Reading a minibinder interface on hydroxymyristoyl-ACP dehydratase

A phenylalanine on a strand of the target, hydroxymyristoyl-ACP dehydratase from Treponema sp., is the most distinctive residue of this site: it offers a binder both a backbone to pair with and an aromatic ring to lean on. Every structure and every verdict on binding here is computed, not measured.

Target sequence: MYLEKHGIPEEKIINQAENEVLLEVFIPDTCDFFDGHFPEIHLVPAVAQIDMAMHFCKKYFGTECAMVSAKRLKFTSPVKPNSSLHFSLKFNPEKSMVTYKLTSSDGAKGYSNGNFAVNK

Starting minibinder, 67 residues: GMHADLDLKLDGNRIRAEARVNRLRYLEQAIRDIYDFALMNARGRPIKSQRLTVDGRRAVLEVTLQN

Predicted starting complex, target first:
């Protein structure tokens, strides 16, 4: 996985319940995500956003996600370096689905959201 | 891409990635994004074949990987 080679920024738990977490993540401009992208454009790649979501699903829900099925991945605003982000993740164990939403920490801007299937 | 909807499915050695944009100017970035997702899911395995189909504001990439 992309993030297995580059590490994942440390998260802070804002709220946690049995099948839900809200996490705060800071993306420093020194993060390895930006390797291999245009040097004049310092944006968090779409694949990095999804890889973080899958990592947190495994950490907090114990799910295995191999990108077997991902639906309605919407990328609505670019994510700049030195940003604090909120990751909202909700696990539905009956459907084996996770819904994620990535926003600015003040909630004013949506960055991406989507659904993906997971294995237990 | 700012207003892009992506769908991805991996089935055996086949990857299907679809992008749809609300504005044609976002299509180029959306195509780059679905190639990035295909490469991430290939996990270093060689690509046996690939097919990109573009129709208006929609692009579909189909990749078959070697074992």

That phenylalanine is F75. The binder's first strand runs along the target from V68 to F75, held by backbone hydrogen bonds, while its first helix lies against target residues including A46, V47, I50 and M67. Each step makes a mutation in the running best, initially the starting design, and is compared with it.

1. Binder loop residue H3 only grazes target F75 and T76. Is the H3E variant worth synthesizing if the goal is tighter binding? Prediction: probably not; binding looks unchanged. E3 forms a salt bridge with target K74, while binder L8 loses contact with target M67. The gain and loss may cancel, or the charge pair may be worth little in competition with water. H3 stays.

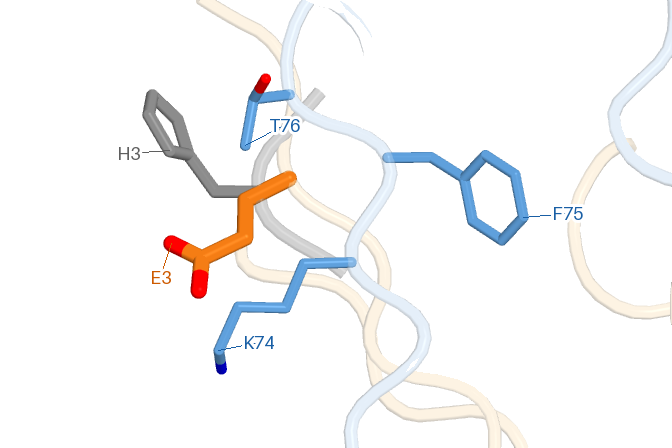
H3E beside target K74, F75 and T76, with the old side chain in gray, the new one in orange and target residues in blue. Here and below, any dashes link polar atoms that lie close in one sampled model; the discussion ignores those that don't recur across predictions.

2. On the binder's strand, L8 rests against target M67 and shares a backbone hydrogen bond with target A70. How does L8A affect the bound state? Prediction: the bound state is destabilised. The variant has no reliable modelled placement, so its contacts are unknown. Alanine is probably too short to cover the nonpolar surface that leucine reaches. L8 stays.

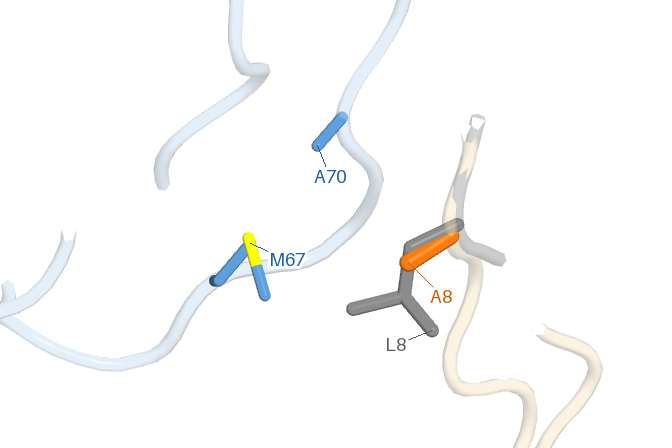
L8A with target M67 and A70.

3. Further along the binder's strand, L10 pairs its backbone with target V68. Is a colleague right to think that L10V binds more poorly than the running best? Prediction: no, binding is comparable. V10 keeps the hydrogen bond and adds side-chain contact with V68, apparently too small a gain to matter. The mutation is not kept.

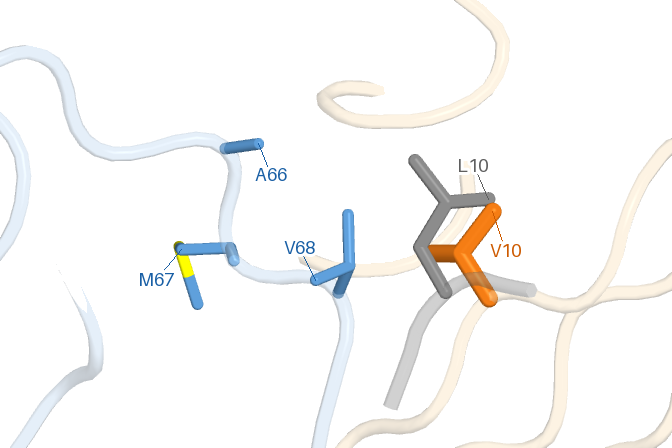
L10V near target A66, M67 and V68.

4. In the binder's helix, R32 lies against target F38. Does R32V leave the target bound more firmly? Prediction: no, less firmly. No dependable arrangement of the complex emerges. Valine is shorter, uncharged and branched at its beta carbon, a shape that helices tolerate poorly, and any of these differences could contribute. R32 stays.

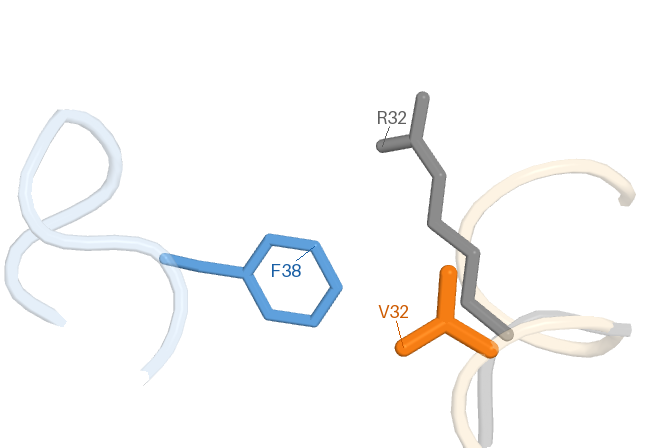
R32V beside target F38.

5. Binder loop residue M2 touches target P78. Is M2F bad news for binding? Prediction: neither good nor bad. The new ring lies against target F75, T76 and S77 instead, and binder R32 loses contact with target F38. This looks like an even trade, and it suggests that the F38 contact is not essential in itself. M2 stays.

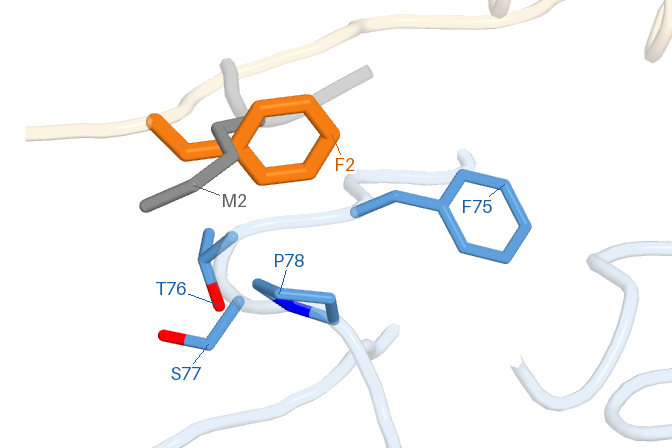
M2F with target F75, T76, S77 and P78.

6. Binder strand residue L6 makes backbone hydrogen bonds with target R72 and L73, and its side chain meets target F75. Is L6E harmful or helpful? Prediction: very harmful, apparently. The variant cannot be placed on the target with confidence. A likely reason is that glutamate must shed water to sit beside the aromatic ring, which offers its charge no compensation. The mutation is dropped.

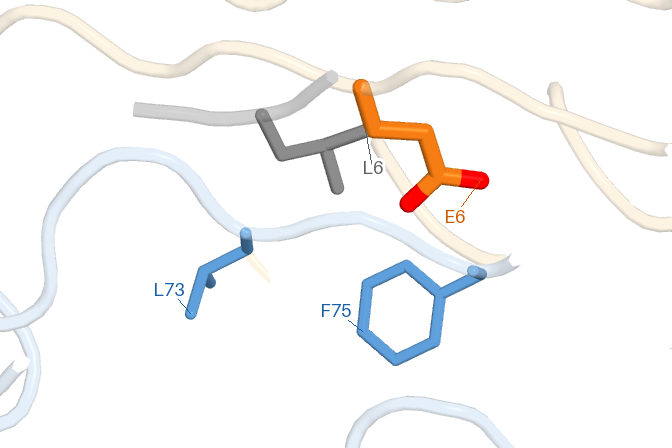
L6E beside target L73 and F75.

7. Binder L10 meets target V68 through its backbone. Is L10W worth making for tighter binding? Prediction: probably not; binding looks much the same. W10 leans on target M67 but gives up the V68 hydrogen bond. Binder L8 gains contact with target A70 and L73, while binder D5 loses its salt bridge to target K74. Extra packing seems to offset the lost polar contacts, and L10 stays.

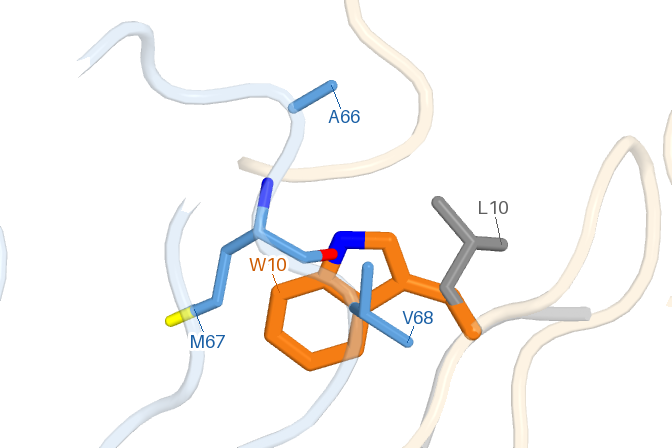
L10W near target A66, M67 and V68.

8. From the binder's helix, F37 reaches a nonpolar patch formed by target A46, V47, I50, L73 and F75. What does F37D do to the bound state? Prediction: the bound state is strongly destabilised. The modelled complex is too uncertain to read contacts from. Aspartate presumably leaves the patch unfilled and brings a charge where it is costly to bury. F37 stays.

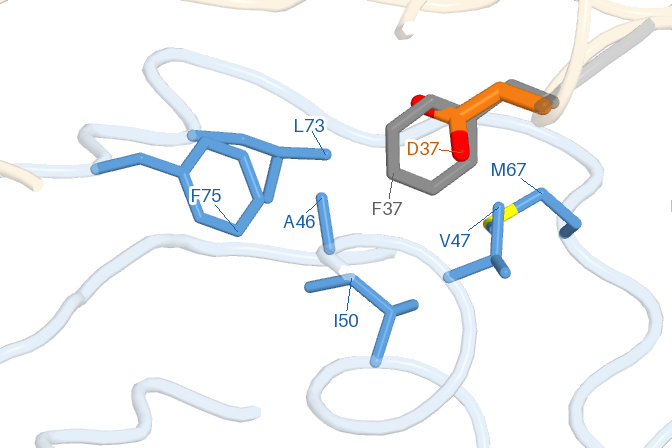
F37D, laid onto the earlier design's pose, among target A46, V47, I50, M67, L73 and F75.

9. Binder F37 spans that same patch, from the target's helix to its strand. Is it true, as a colleague suspects, that F37M binds more poorly than the running best? Prediction: no, the two are comparable. M37 retains packing only with target L73, and binder L8 loses contact with target M67. The contacts alone do not explain this tolerance, but the contrast with aspartate suggests that nonpolar bulk matters more than an aromatic ring. The running best is unchanged.

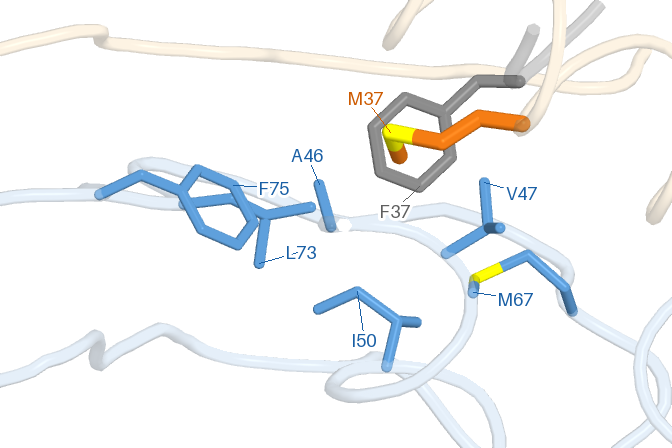
F37M among target A46, V47, I50, M67, L73 and F75.

10. Binder L6 sits against target F75 and pairs with the backbone of target R72 and L73. Is the target held more firmly with L6D? Prediction: no, far less firmly. No trustworthy placement is found for the variant. Since aspartate fares like glutamate, the likely problem is negative charge in a nonpolar setting, whatever the length of the side chain. The mutation is dropped.

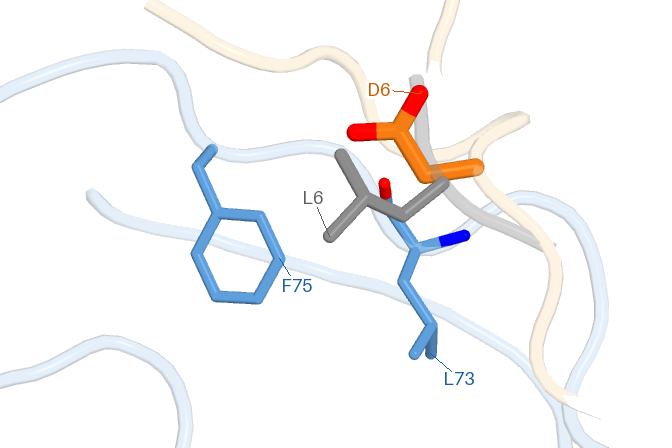
L6D, laid onto the earlier design's pose, beside target L73 and F75.

11. Binder L6 combines backbone bonds to target R72 and L73 with side-chain contact to target F75. Is L6I bad news for binding? Prediction: no, it is good news. I6 keeps the F75 contact and the L73 hydrogen bond, although the R72 bond drops out and binder D5 no longer rests on target K74. These contacts do not account for the gain. Isoleucine stays nonpolar, and its beta branch may favor the strand shape needed for pairing. L6I joins the running best.

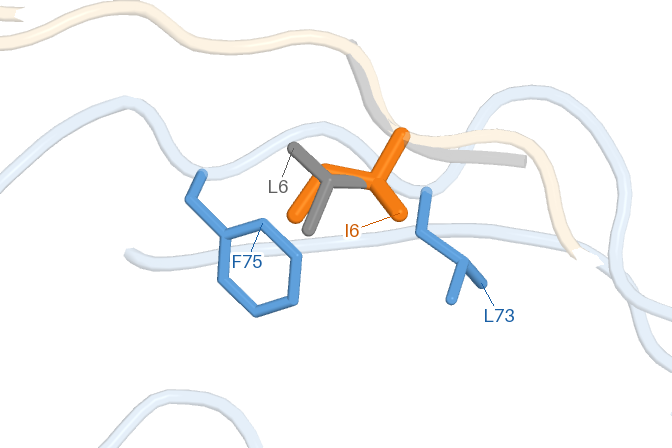
L6I beside target L73 and F75.

12. In the binder's helix, D33 just brushes target A46. Does D33T harm or help? Prediction: it harms binding, apparently. T33 makes only glancing contact with target A46 and V47, which explains little. Threonine's beta branch may unsettle the helix, or the lost charge may matter. The running best keeps D33.

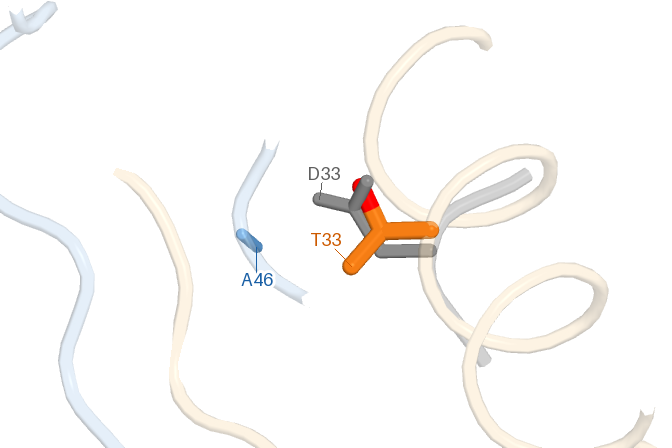
D33T next to target A46.

13. A turn along the binder's helix, D36 presses against target V47. Is D36T worth synthesizing for a tighter complex? Prediction: no, it probably binds far worse. The variant's position on the target is uncertain, so contacts give no explanation. As with D33T, a beta-branched residue replaces a charged one within the helix, and either change could be responsible. D36 stays.

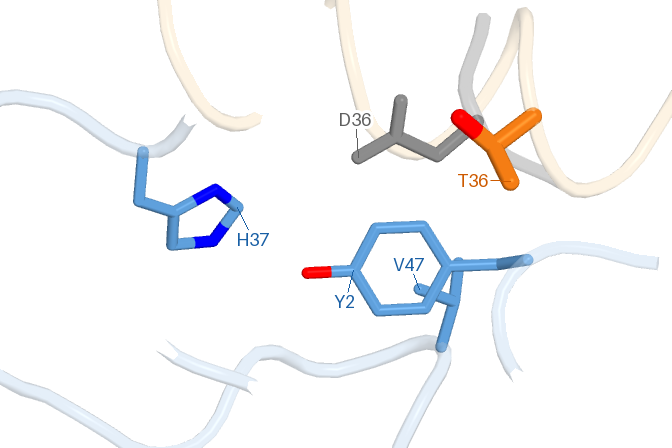
D36T with target Y2, H37 and V47.

14. Near the start of the binder's strand, A4 shares a backbone hydrogen bond with target F75. How would you characterise the impact of A4I on the bound state? Prediction: the bound state is stabilised. I4 keeps that bond, and binder M2 gains contact with target F75, T76 and S77. Isoleucine may steady the end of the strand and so help seat the neighbouring loop. The running best now carries A4I+L6I.

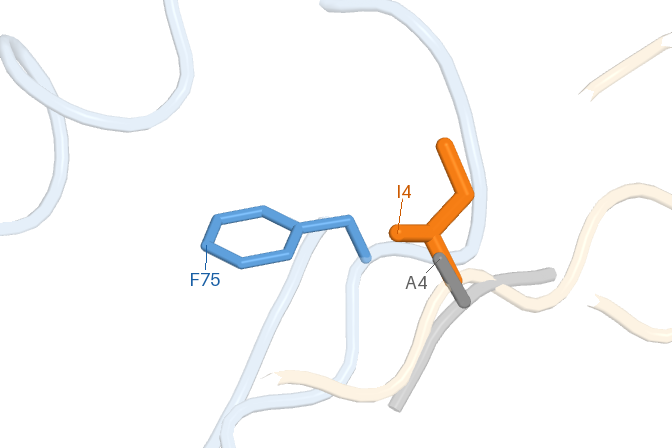
A4I beside target F75.

15. Binder R43, in the loop after the helix, touches target M1. Is a colleague correct that R43W binds more poorly than the running best? Prediction: yes, it binds more poorly. W43 still touches M1, but binder L8 loses its packing with target A70, as does binder D33 with target A46. The bulky ring may nudge the binder out of its seat. R43 stays.

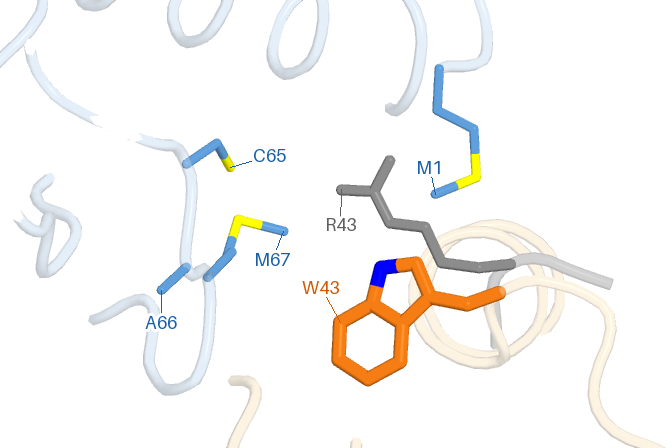
R43W near target M1, C65, A66 and M67.

16. Toward the end of the binder's helix, N41 lies against target M67. Does N41L leave the target bound more firmly than the running best does? Prediction: yes, far more firmly. L41 still meets M67, binder M40 gains contact with target I50, and binder I6 gains a backbone hydrogen bond with target R72. Leucine probably suits both the greasy methionine and its own helix better than polar asparagine does. N41L is carried forward.

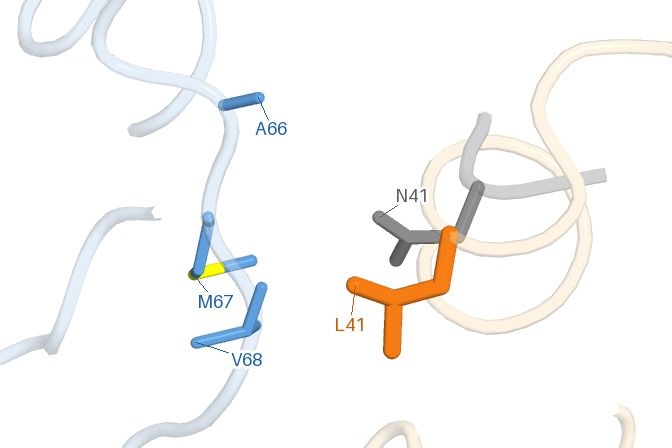
N41L with target A66, M67 and V68.

The best design overall is A4I+L6I+N41L. It is predicted to bind far better than the starting design, and its interface is modelled with confidence.

Final sequence: GMHIDIDLKLDGNRIRAEARVNRLRYLEQAIRDIYDFALMLARGRPIKSQRLTVDGRRAVLEVTLQN

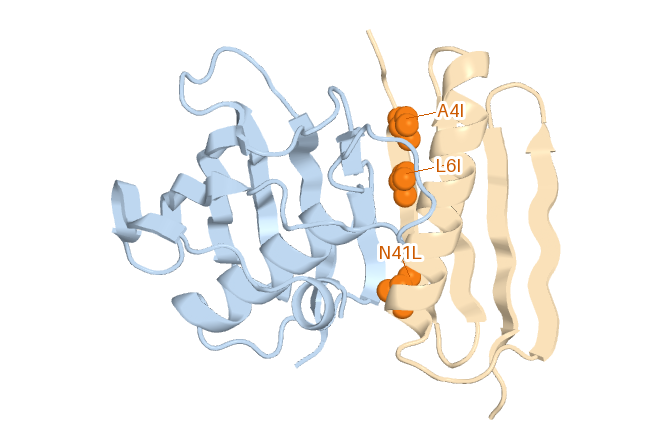
The whole final complex, with the target in pale blue, the binder in pale orange and the side chains of A4I+L6I+N41L as orange spheres.

So what does this target want from a binder? The predictions favor a strand that pairs with the target's backbone, here through binder positions 4, 6, 8 and 10. They prefer isoleucine at 4 and 6, near target F75, and leucine over alanine at 8, against target M67 and A70. Binder position 10 is permissive, with leucine, valine and tryptophan ranking alike, and the mutations tried at 2 and 3 make little difference.

On the binder's helix, the predictions favor nonpolar bulk facing the target's nonpolar surface: phenylalanine or methionine at 37, and leucine at 41 against target M67. Binder M40 covers target V47, I50 and M54 in the final model, though no step tests it. Arginine is preferred to tryptophan at binder position 43, where it ends up hydrogen bonded to the backbone of target M67.

Above all, the predictions argue against acidic side chains at binder positions 6 and 37, and against threonine at 36. Replacing the charged helix residues at 32 and 33 with beta-branched ones also weakens predicted binding. A reasonable inference is that beta branching suits this binder's pairing strand and is best kept out of its helix.